Fitting a nanobody to an M48 family metallopeptidase

A cysteine, set in a loop between a helix and a strand, is the most distinctive residue of this site on an M48 family metallopeptidase from Gammaproteobacteria. All structures and binding effects here were computed from modelled interfaces, not measured.

Target sequence: MSDWYKQKAFEVFSKRLDQLLSTAPWIKECPSINLRAMRSRWGSCAVNGKITLNTHLIKAPIACIDYVILHELCHHFEHNHSDKFYRLLNQVSPNWKQVKQYLDKAANLYLMT

Starting nanobody: QVQLQESGGGLVQAGGSLRLSCAASGNIFYITRMGWYRQAPGKEREFVAGIFRAGRTYYADSVKGRFTISRDNAKNTVYLQMNSLKPEDTAVYYCAVNAYIRNKYGQLELYWGQGTQVTVSS

Predicted starting complex, target first:
């Protein structure tokens, strides 16, 4: 992965994160972003709040990028995929199920190659 | 490197007002959040107010209704308007900025100013 491609992914993801933080009132400290090319997931959230985003996510539509970021921001509120987590996710990303279905299919195309 | 230049502190009587400013400069790609913290003698540094680039503000309960944070993105500057000041607002006030710097992929860094003294006399 060229530095240029990684830099473009970083620029897009950082700006999307900033916009989405306006809709995430439980977030008081900006999380840092780590970029990795990953084979099995689109993103993750560490215990300390650091968010890792898959560089291949840049290939997806903005709605998908937003969904992955919002999913990880919800982990700042609720670590587990509990009922509390999904109530929050539904509030901030109401179409998340359709977006997740798209990303599950895209994982077979983008991450396997 | 990012440099933060604070100004506007000083001595004021209770009930008075002060306006703090903090300008960020340096090798900045993008500033996400700007904010203010304070530290009174013998106490831990505490959050005062923050503002995200898109404009969402948030405040510590102790200052809500009295303090207003704002920012000028063109100048990379954050302001804190402090009204109805109380002796318990006496502290060193620190500007804080979350920024991505150029040529550092994915590294969101937190930068602190040197602090400006605010003293509220009774």
């Amino acid at each position: 992965m060229s530095d240029w491609y990684k830099q473009k992914a970083f620029e897009v993801f950082s700006k999307r994160l900033d916009q989405l933080l306006s809709t995430a009132p439980w977030i008081k400290e900006c999380p840092s972003i780590n970029l990795r090319a990953m084979r099995s997931r689109w993103g993750s959230c560490a215990v300390n709040g650091k968010i890792t985003l898959n560089t291949h996510l840049i290939k997806a539509p903005i709605a998908c990028i937003d969904y992955v970021i919002l999913h990880e921001l919800c982990h700042h509120f609720e670590h587990n995929h509990s009922d509390k987590f999904y109530r929050l996710l539904n509030q901030v990303s109401p179409n998340w199920k359709q977006v997740k279905q798209y990303l599950d299919k895209a994982a077979n195309l983008y991450l396997m190659t | 490197q990012v440099q933060l230049q604070e100004s506007g502190g000083g001595l004021v009587q209770a009930g008075g007002s002060l306006r703090l400013s903090c300008a960020a400069s340096g090798n900045i790609f993008y500033i996400t959040r700007m904010g203010w913290y304070r530290q009174a003698p013998g106490k831990e540094r505490e959050f005062v107010a923050g503002i995200f680039r898109a404009g969402r503000t948030y405040y510590a309960d102790s200052v809500k209704g009295r303090f207003t944070i704002s920012r000028d993105n063109a100048k990379n500057t954050v302001y804190l308007q402090m009204n109805s000041l109380k002796p318990e607002d006496t502290a060193v006030y620190y500007c804080a900025v979350n920024a991505y710097i150029r040529n550092k992929y994915g590294q969101l860094e937190l930068y602190w100013g040197q602090g400006t003294q605010v003293t509220v006399s009774s």

Numbering is sequential along each chain, not an antibody scheme. The target site comprised a helix bearing F10, S14, K15, D18, L21 and S22, a loop from A24 to S32 holding C30, and a strand from I33 to L35. Each mutant was made from, and compared with, the best design so far, called the parent sequence.

Y100L with Y105R, both in CDR3, was expected to weaken binding. In the parent sequence, Y100 rested against target F10 and S14, and Y105 against target K6. The mutant could not be placed reliably, so lost aromatic contact with the helix was only a possible explanation.

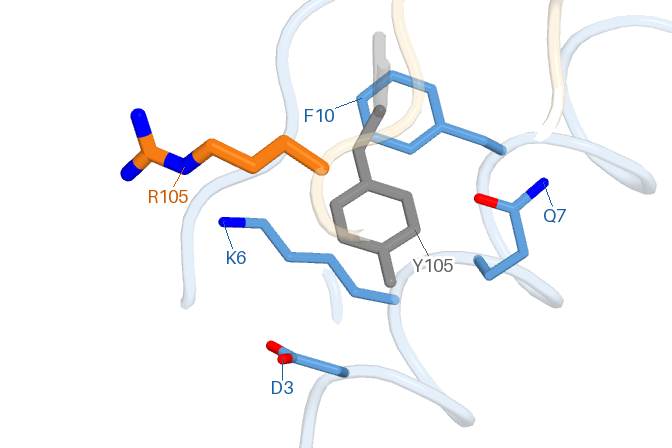
Y105R near target K6 and F10, with the old side chain gray, the new one orange and target residues blue. Only one of the repeated predictions is pictured each time, with dashes for its possible hydrogen bonds; only those that persist from model to model count as bonds in the text.

The binder bearing G106V and L108I in CDR3 was predicted to engage the target less tightly than the parent sequence. G106 had grazed target F10, I33 and N34, while L108 lay against target C30 and S32. No dependable pose emerged, though two beta-branched residues may have been awkward so near the strand.

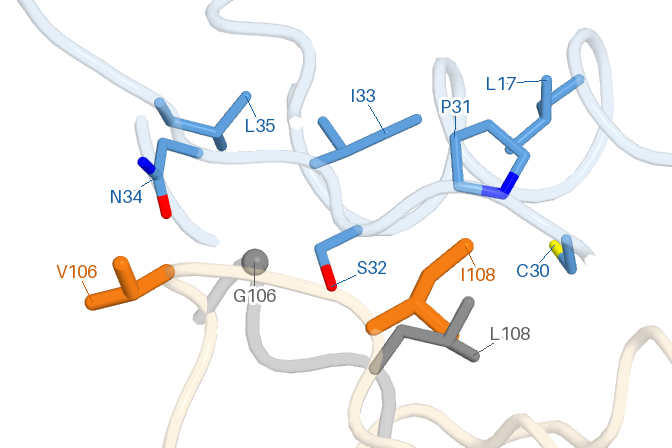
G106V and L108I beside target C30, S32, I33 and N34.

Modelled binding after Y30L in CDR1 and Y105L in CDR3 was weaker. Y30 had touched target K15 and hydrogen-bonded to D18, a bond that a leucine side chain cannot make. The ring against target K6 went too, and with the new pose uncertain, neither loss could be singled out.

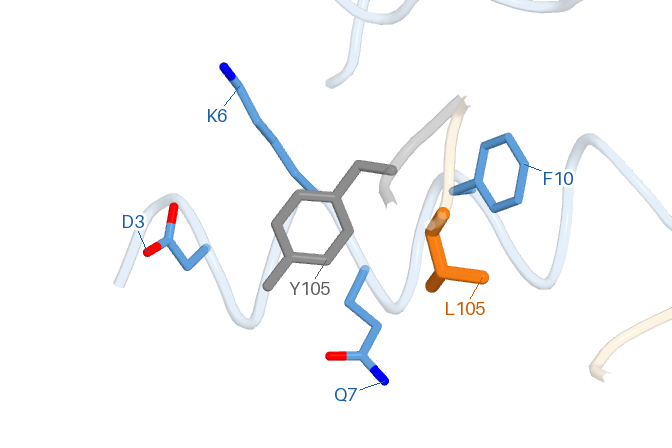
Y105L near target K6, Q7 and F10.

The predicted effect of Y30D with Y58A was detrimental. Y58, in CDR2, had leaned on target K28 and hydrogen-bonded to its backbone. The mutant's placement was unresolved, but alanine would forfeit that side-chain bond, and aspartate at binder position 30 might repel target D18.

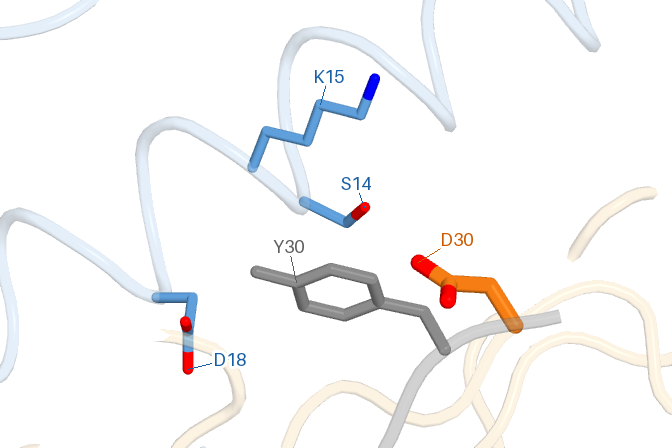
Y30D beside target S14, K15 and D18.

R33K in CDR1 with L108N in CDR3 was expected to reduce binding. Both original residues touched target C30, and L108 also reached S32. Smaller or more polar side chains might cover the cysteine less well, although there was no trustworthy structure to confirm it.

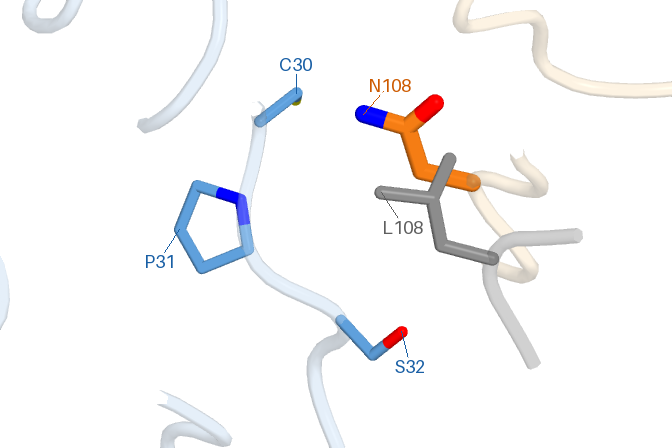
L108N beside target C30, P31 and S32.

With Y58N and Y105R, the binder was predicted to hold the target less tightly than the parent sequence. The tyrosines had met target K28 and K6, respectively, and the new contacts could not be assigned. Asparagine may have been too short to reach the loop backbone, and arginine unwelcome near a lysine.

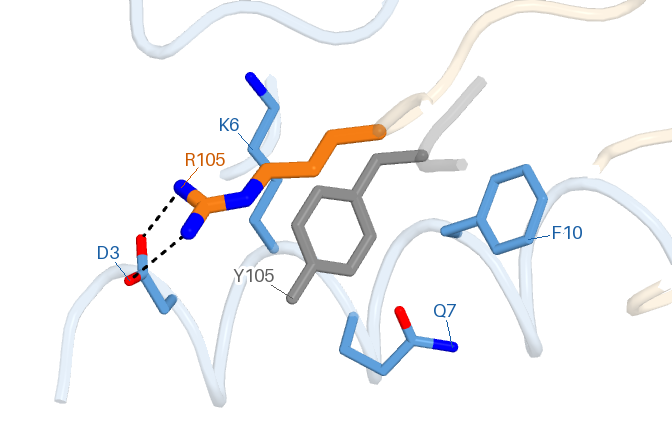
Y105R with target D3, K6, Q7 and F10.

Computed binding after T32M in CDR1 and N98Y in CDR3 was weaker. T32 had skimmed target D18 and C30, and N98 sat against C30. Enlarging both may have crowded the cysteine, but the mutant gave no clear pose.

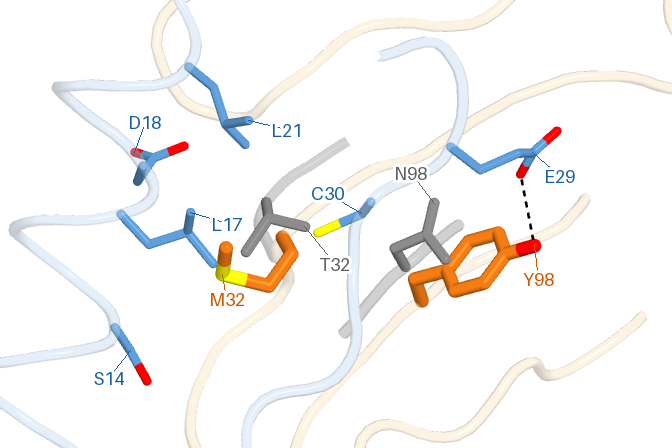
T32M and N98Y near target D18, L21 and C30.

The predicted effect of Y30R with Y100W was strongly favorable, and this mutant became the parent sequence. R30 replaced tyrosine's hydrogen bond to target D18 with a salt bridge and lay along S14 and K15. W100 gave up target F10, kept S14 and reached I33 and L35, spanning helix and strand with its larger ring.

Elsewhere, binder G106 and L108 gained backbone-to-backbone hydrogen bonds with target L35 and I33, respectively, as L108 left C30 and S32. Framework Y37 also met target E29. CDR3 appeared to have settled along the strand edge, though neither substitution could take the credit alone.

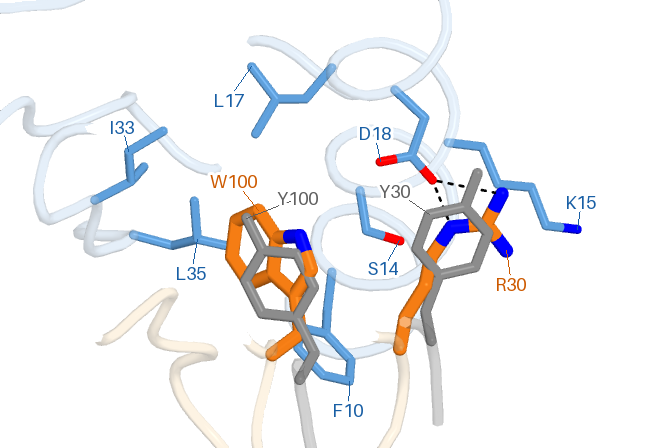
Y30R and Y100W among target S14, D18, I33 and L35.

F52I with R56F, both in CDR2, was expected to weaken binding greatly. F52 had covered target L21, I27 and C30, whereas I52 met L21 and S22. R56 had hydrogen-bonded to the target backbone at L21, A24 and I27, while F56, with no side-chain donors, found no lasting contact. New contacts elsewhere, including a bond from binder R33 to the target I27 backbone, apparently did not compensate.

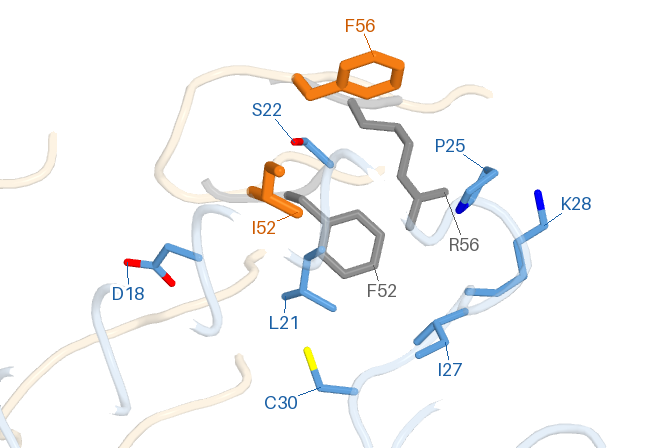
F52I and R56F near target L21, S22, I27 and C30.

The binder bearing I101T and Y105R in CDR3 was predicted to engage far less tightly than the parent sequence. I101 had only brushed target F10, and Y105 target K6 and L35. The mutant had no reliable pose, and such light contacts did not explain so large a drop.

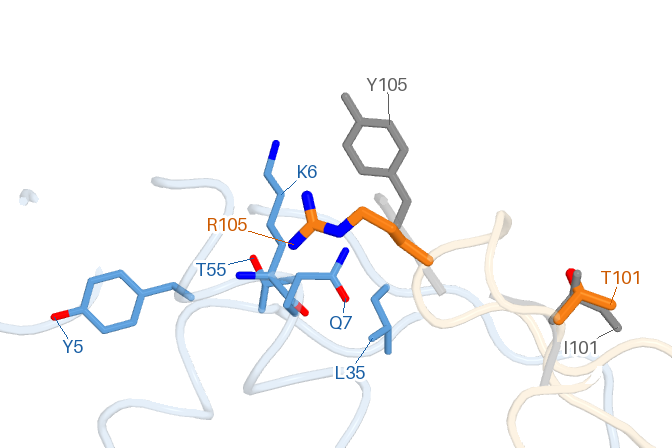
I101T and Y105R laid onto the earlier design's pose, near target K6 and L35.

Modelled binding after F52Y and N98L was much weaker. Y52 kept target L21 but traded packing against I27 and C30 for a hydrogen bond to the I27 backbone. L98 touched target C30 as asparagine had, while binder R33 lost that contact and R56 gained one with target S22. Poorer coverage of the cysteine may have mattered, but the two substitutions were not separated.

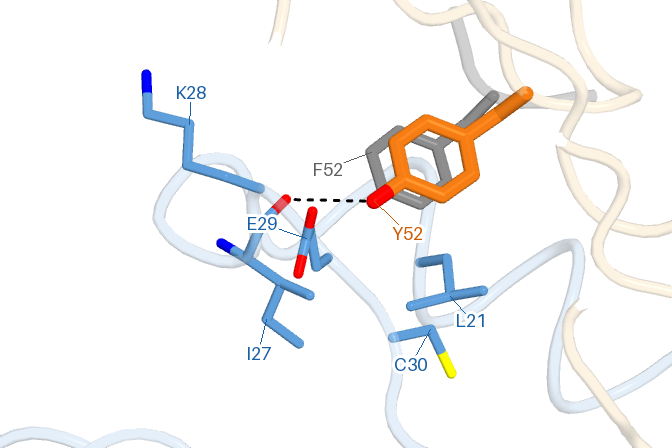
F52Y beside target L21, I27 and C30.

The computed effect of Y105P with G106N was favorable, and both were carried into the parent sequence. P105, like the tyrosine, made only glancing contacts, now with target F10 and L35. N106 preserved glycine's backbone bond to target L35 and added packing against it. Binder T32 gained target C30, while F29 lost target E11. Replacing glycine and introducing proline may also have steadied CDR3.

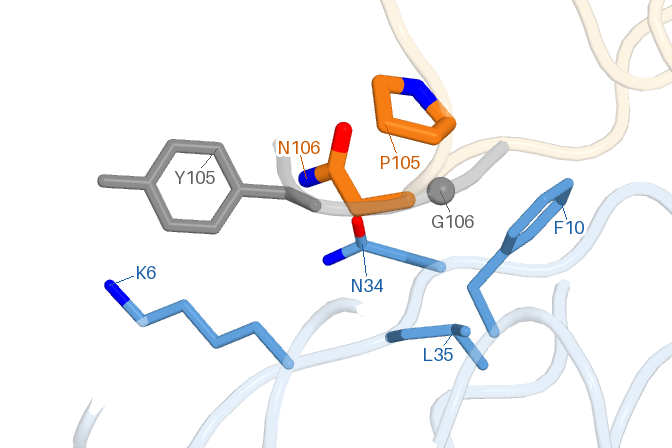
Y105P and G106N near target F10, N34 and L35.

R30Y with P105I was expected to weaken binding sharply. The restored tyrosine hydrogen-bonded to target D18 but lacked arginine's salt bridge and its contacts with S14 and K15. Binder R53 lost its bridge to D18 too. I105 gained packing against target Q7 and F10, which suggested that the lost charge, the lost proline or both outweighed the extra contact.

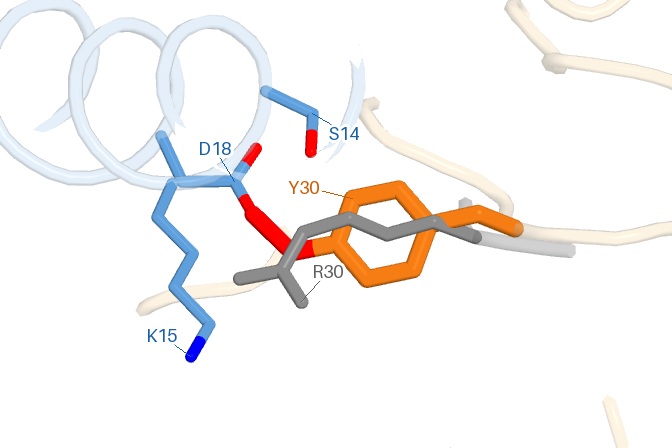
R30Y beside target S14, K15 and D18.

With Y58W and L108P, the binder was predicted to grip far less tightly than the parent sequence. Y58 had bonded to the backbone of target K28, and L108 to that of I33. The new arrangement was uncertain, but proline has no amide hydrogen and generally disrupts strand pairing, while tryptophan lacks tyrosine's hydroxyl.

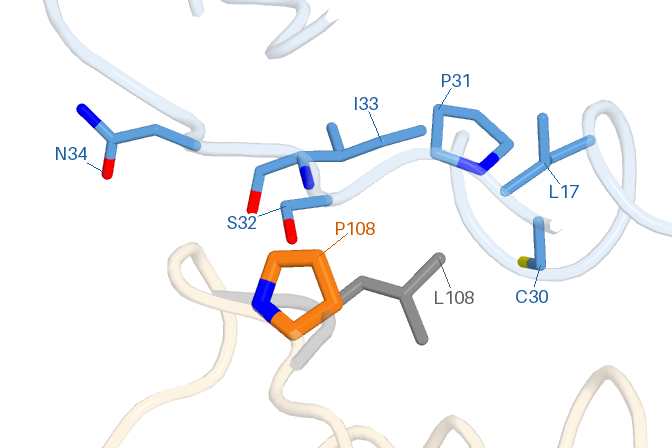
L108P laid onto the earlier design's pose, near target S32, I33 and N34.

Computed binding after R30H and R33F in CDR1 was about the same, so the parent sequence stayed. H30 hydrogen-bonded to target D18 in place of the salt bridge. F33 kept target C30 and exchanged a salt bridge with E29 for packing. Binder F47 and F52 gained contacts on the target loop, perhaps offsetting these changes along with the loss of R53's bridge to D18 and W100's contact with I33.

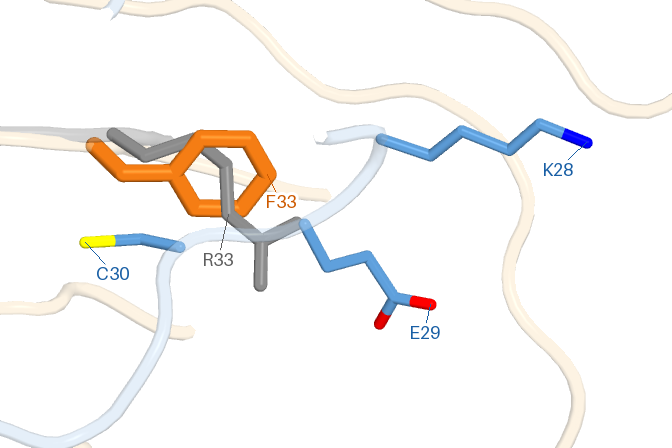
R33F beside target K28, E29 and C30.

The predicted effect of F29W in CDR1 with F52Y in CDR2 was favorable, giving a new parent sequence. W29 kept target F10 and extended to S14, while Y52 retained target L21 and C30 but not I27. Binder N106 added hydrogen bonds to target N34 and the L35 backbone, although binder T32, R53 and Y58 each lost a contact. Since F52Y had fared badly alongside N98L, its partner substitution or the surrounding sequence probably made the difference.

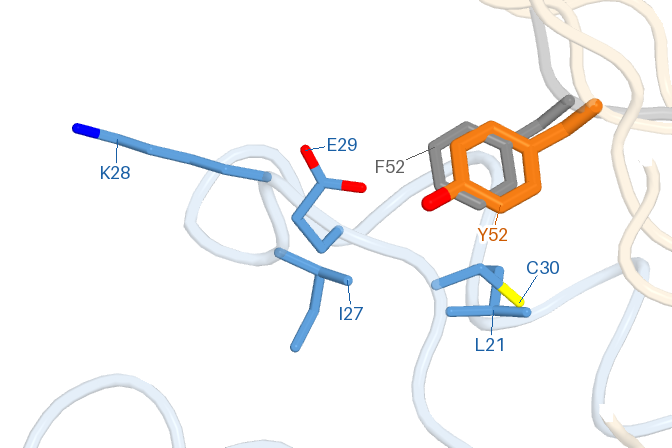
F52Y with target L21, I27, K28 and C30.

L108G with E109D in CDR3 was expected to weaken binding greatly. L108 had both paired with and rested on target I33, while E109 hydrogen-bonded to target S32 and formed a salt bridge with K50. No convincing pose resulted. Glycine may have loosened the pairing, and the shorter aspartate may have fallen short of its partners.

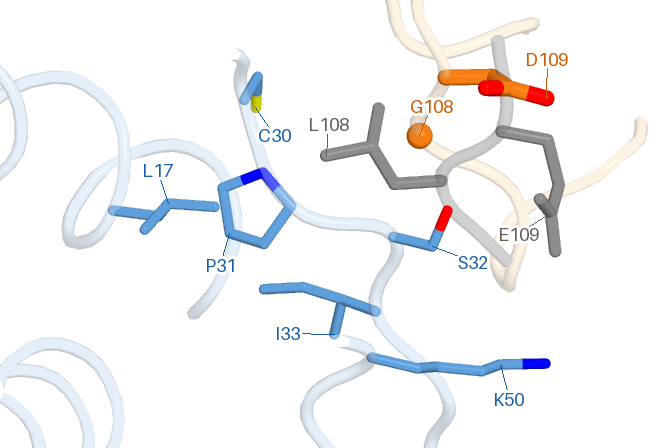
L108G and E109D near target S32, I33 and K50.

The best design overall carried F29W, Y30R, F52Y, Y100W, Y105P and G106N. It had a confidently modelled interface and was predicted to bind far better than the starting nanobody.

Final sequence: QVQLQESGGGLVQAGGSLRLSCAASGNIWRITRMGWYRQAPGKEREFVAGIYRAGRTYYADSVKGRFTISRDNAKNTVYLQMNSLKPEDTAVYYCAVNAWIRNKPNQLELYWGQGTQVTVSS

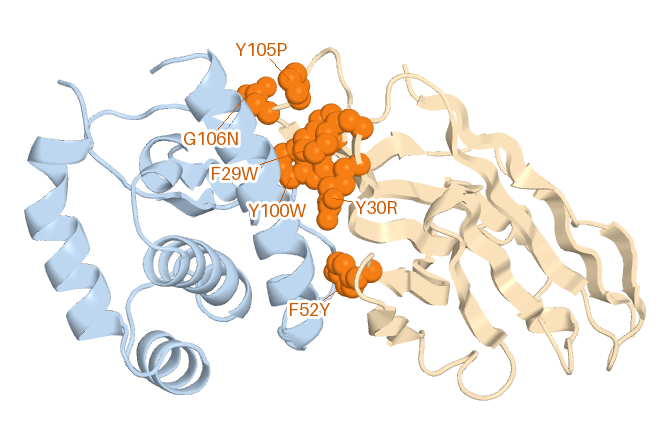
The whole final complex, with the target pale blue, the binder pale orange and side chains that differ from the start as orange spheres.

Along the target helix, the predictions favored large aromatics at binder positions 29 and 100, one covering F10 and S14 and the other reaching across to I33 and L35. Target D18 suited arginine at position 30, with histidine tolerated alongside R33F. Along the strand, they favored backbone pairing through N106 and L108, with proline at 105 and E109 reaching target S32 and K50. Around the cysteine loop, they favored an aromatic at binder position 52, R33 and N98 against C30, and R56 and Y58 bonding to the target backbone.

Because substitutions came in pairs, the warnings apply only tentatively to single positions. The predictions went against mutants with aspartate or leucine at binder position 30, bulkier residues at 98 or arginine at 105, and against those that replaced R56, Y58 or L108.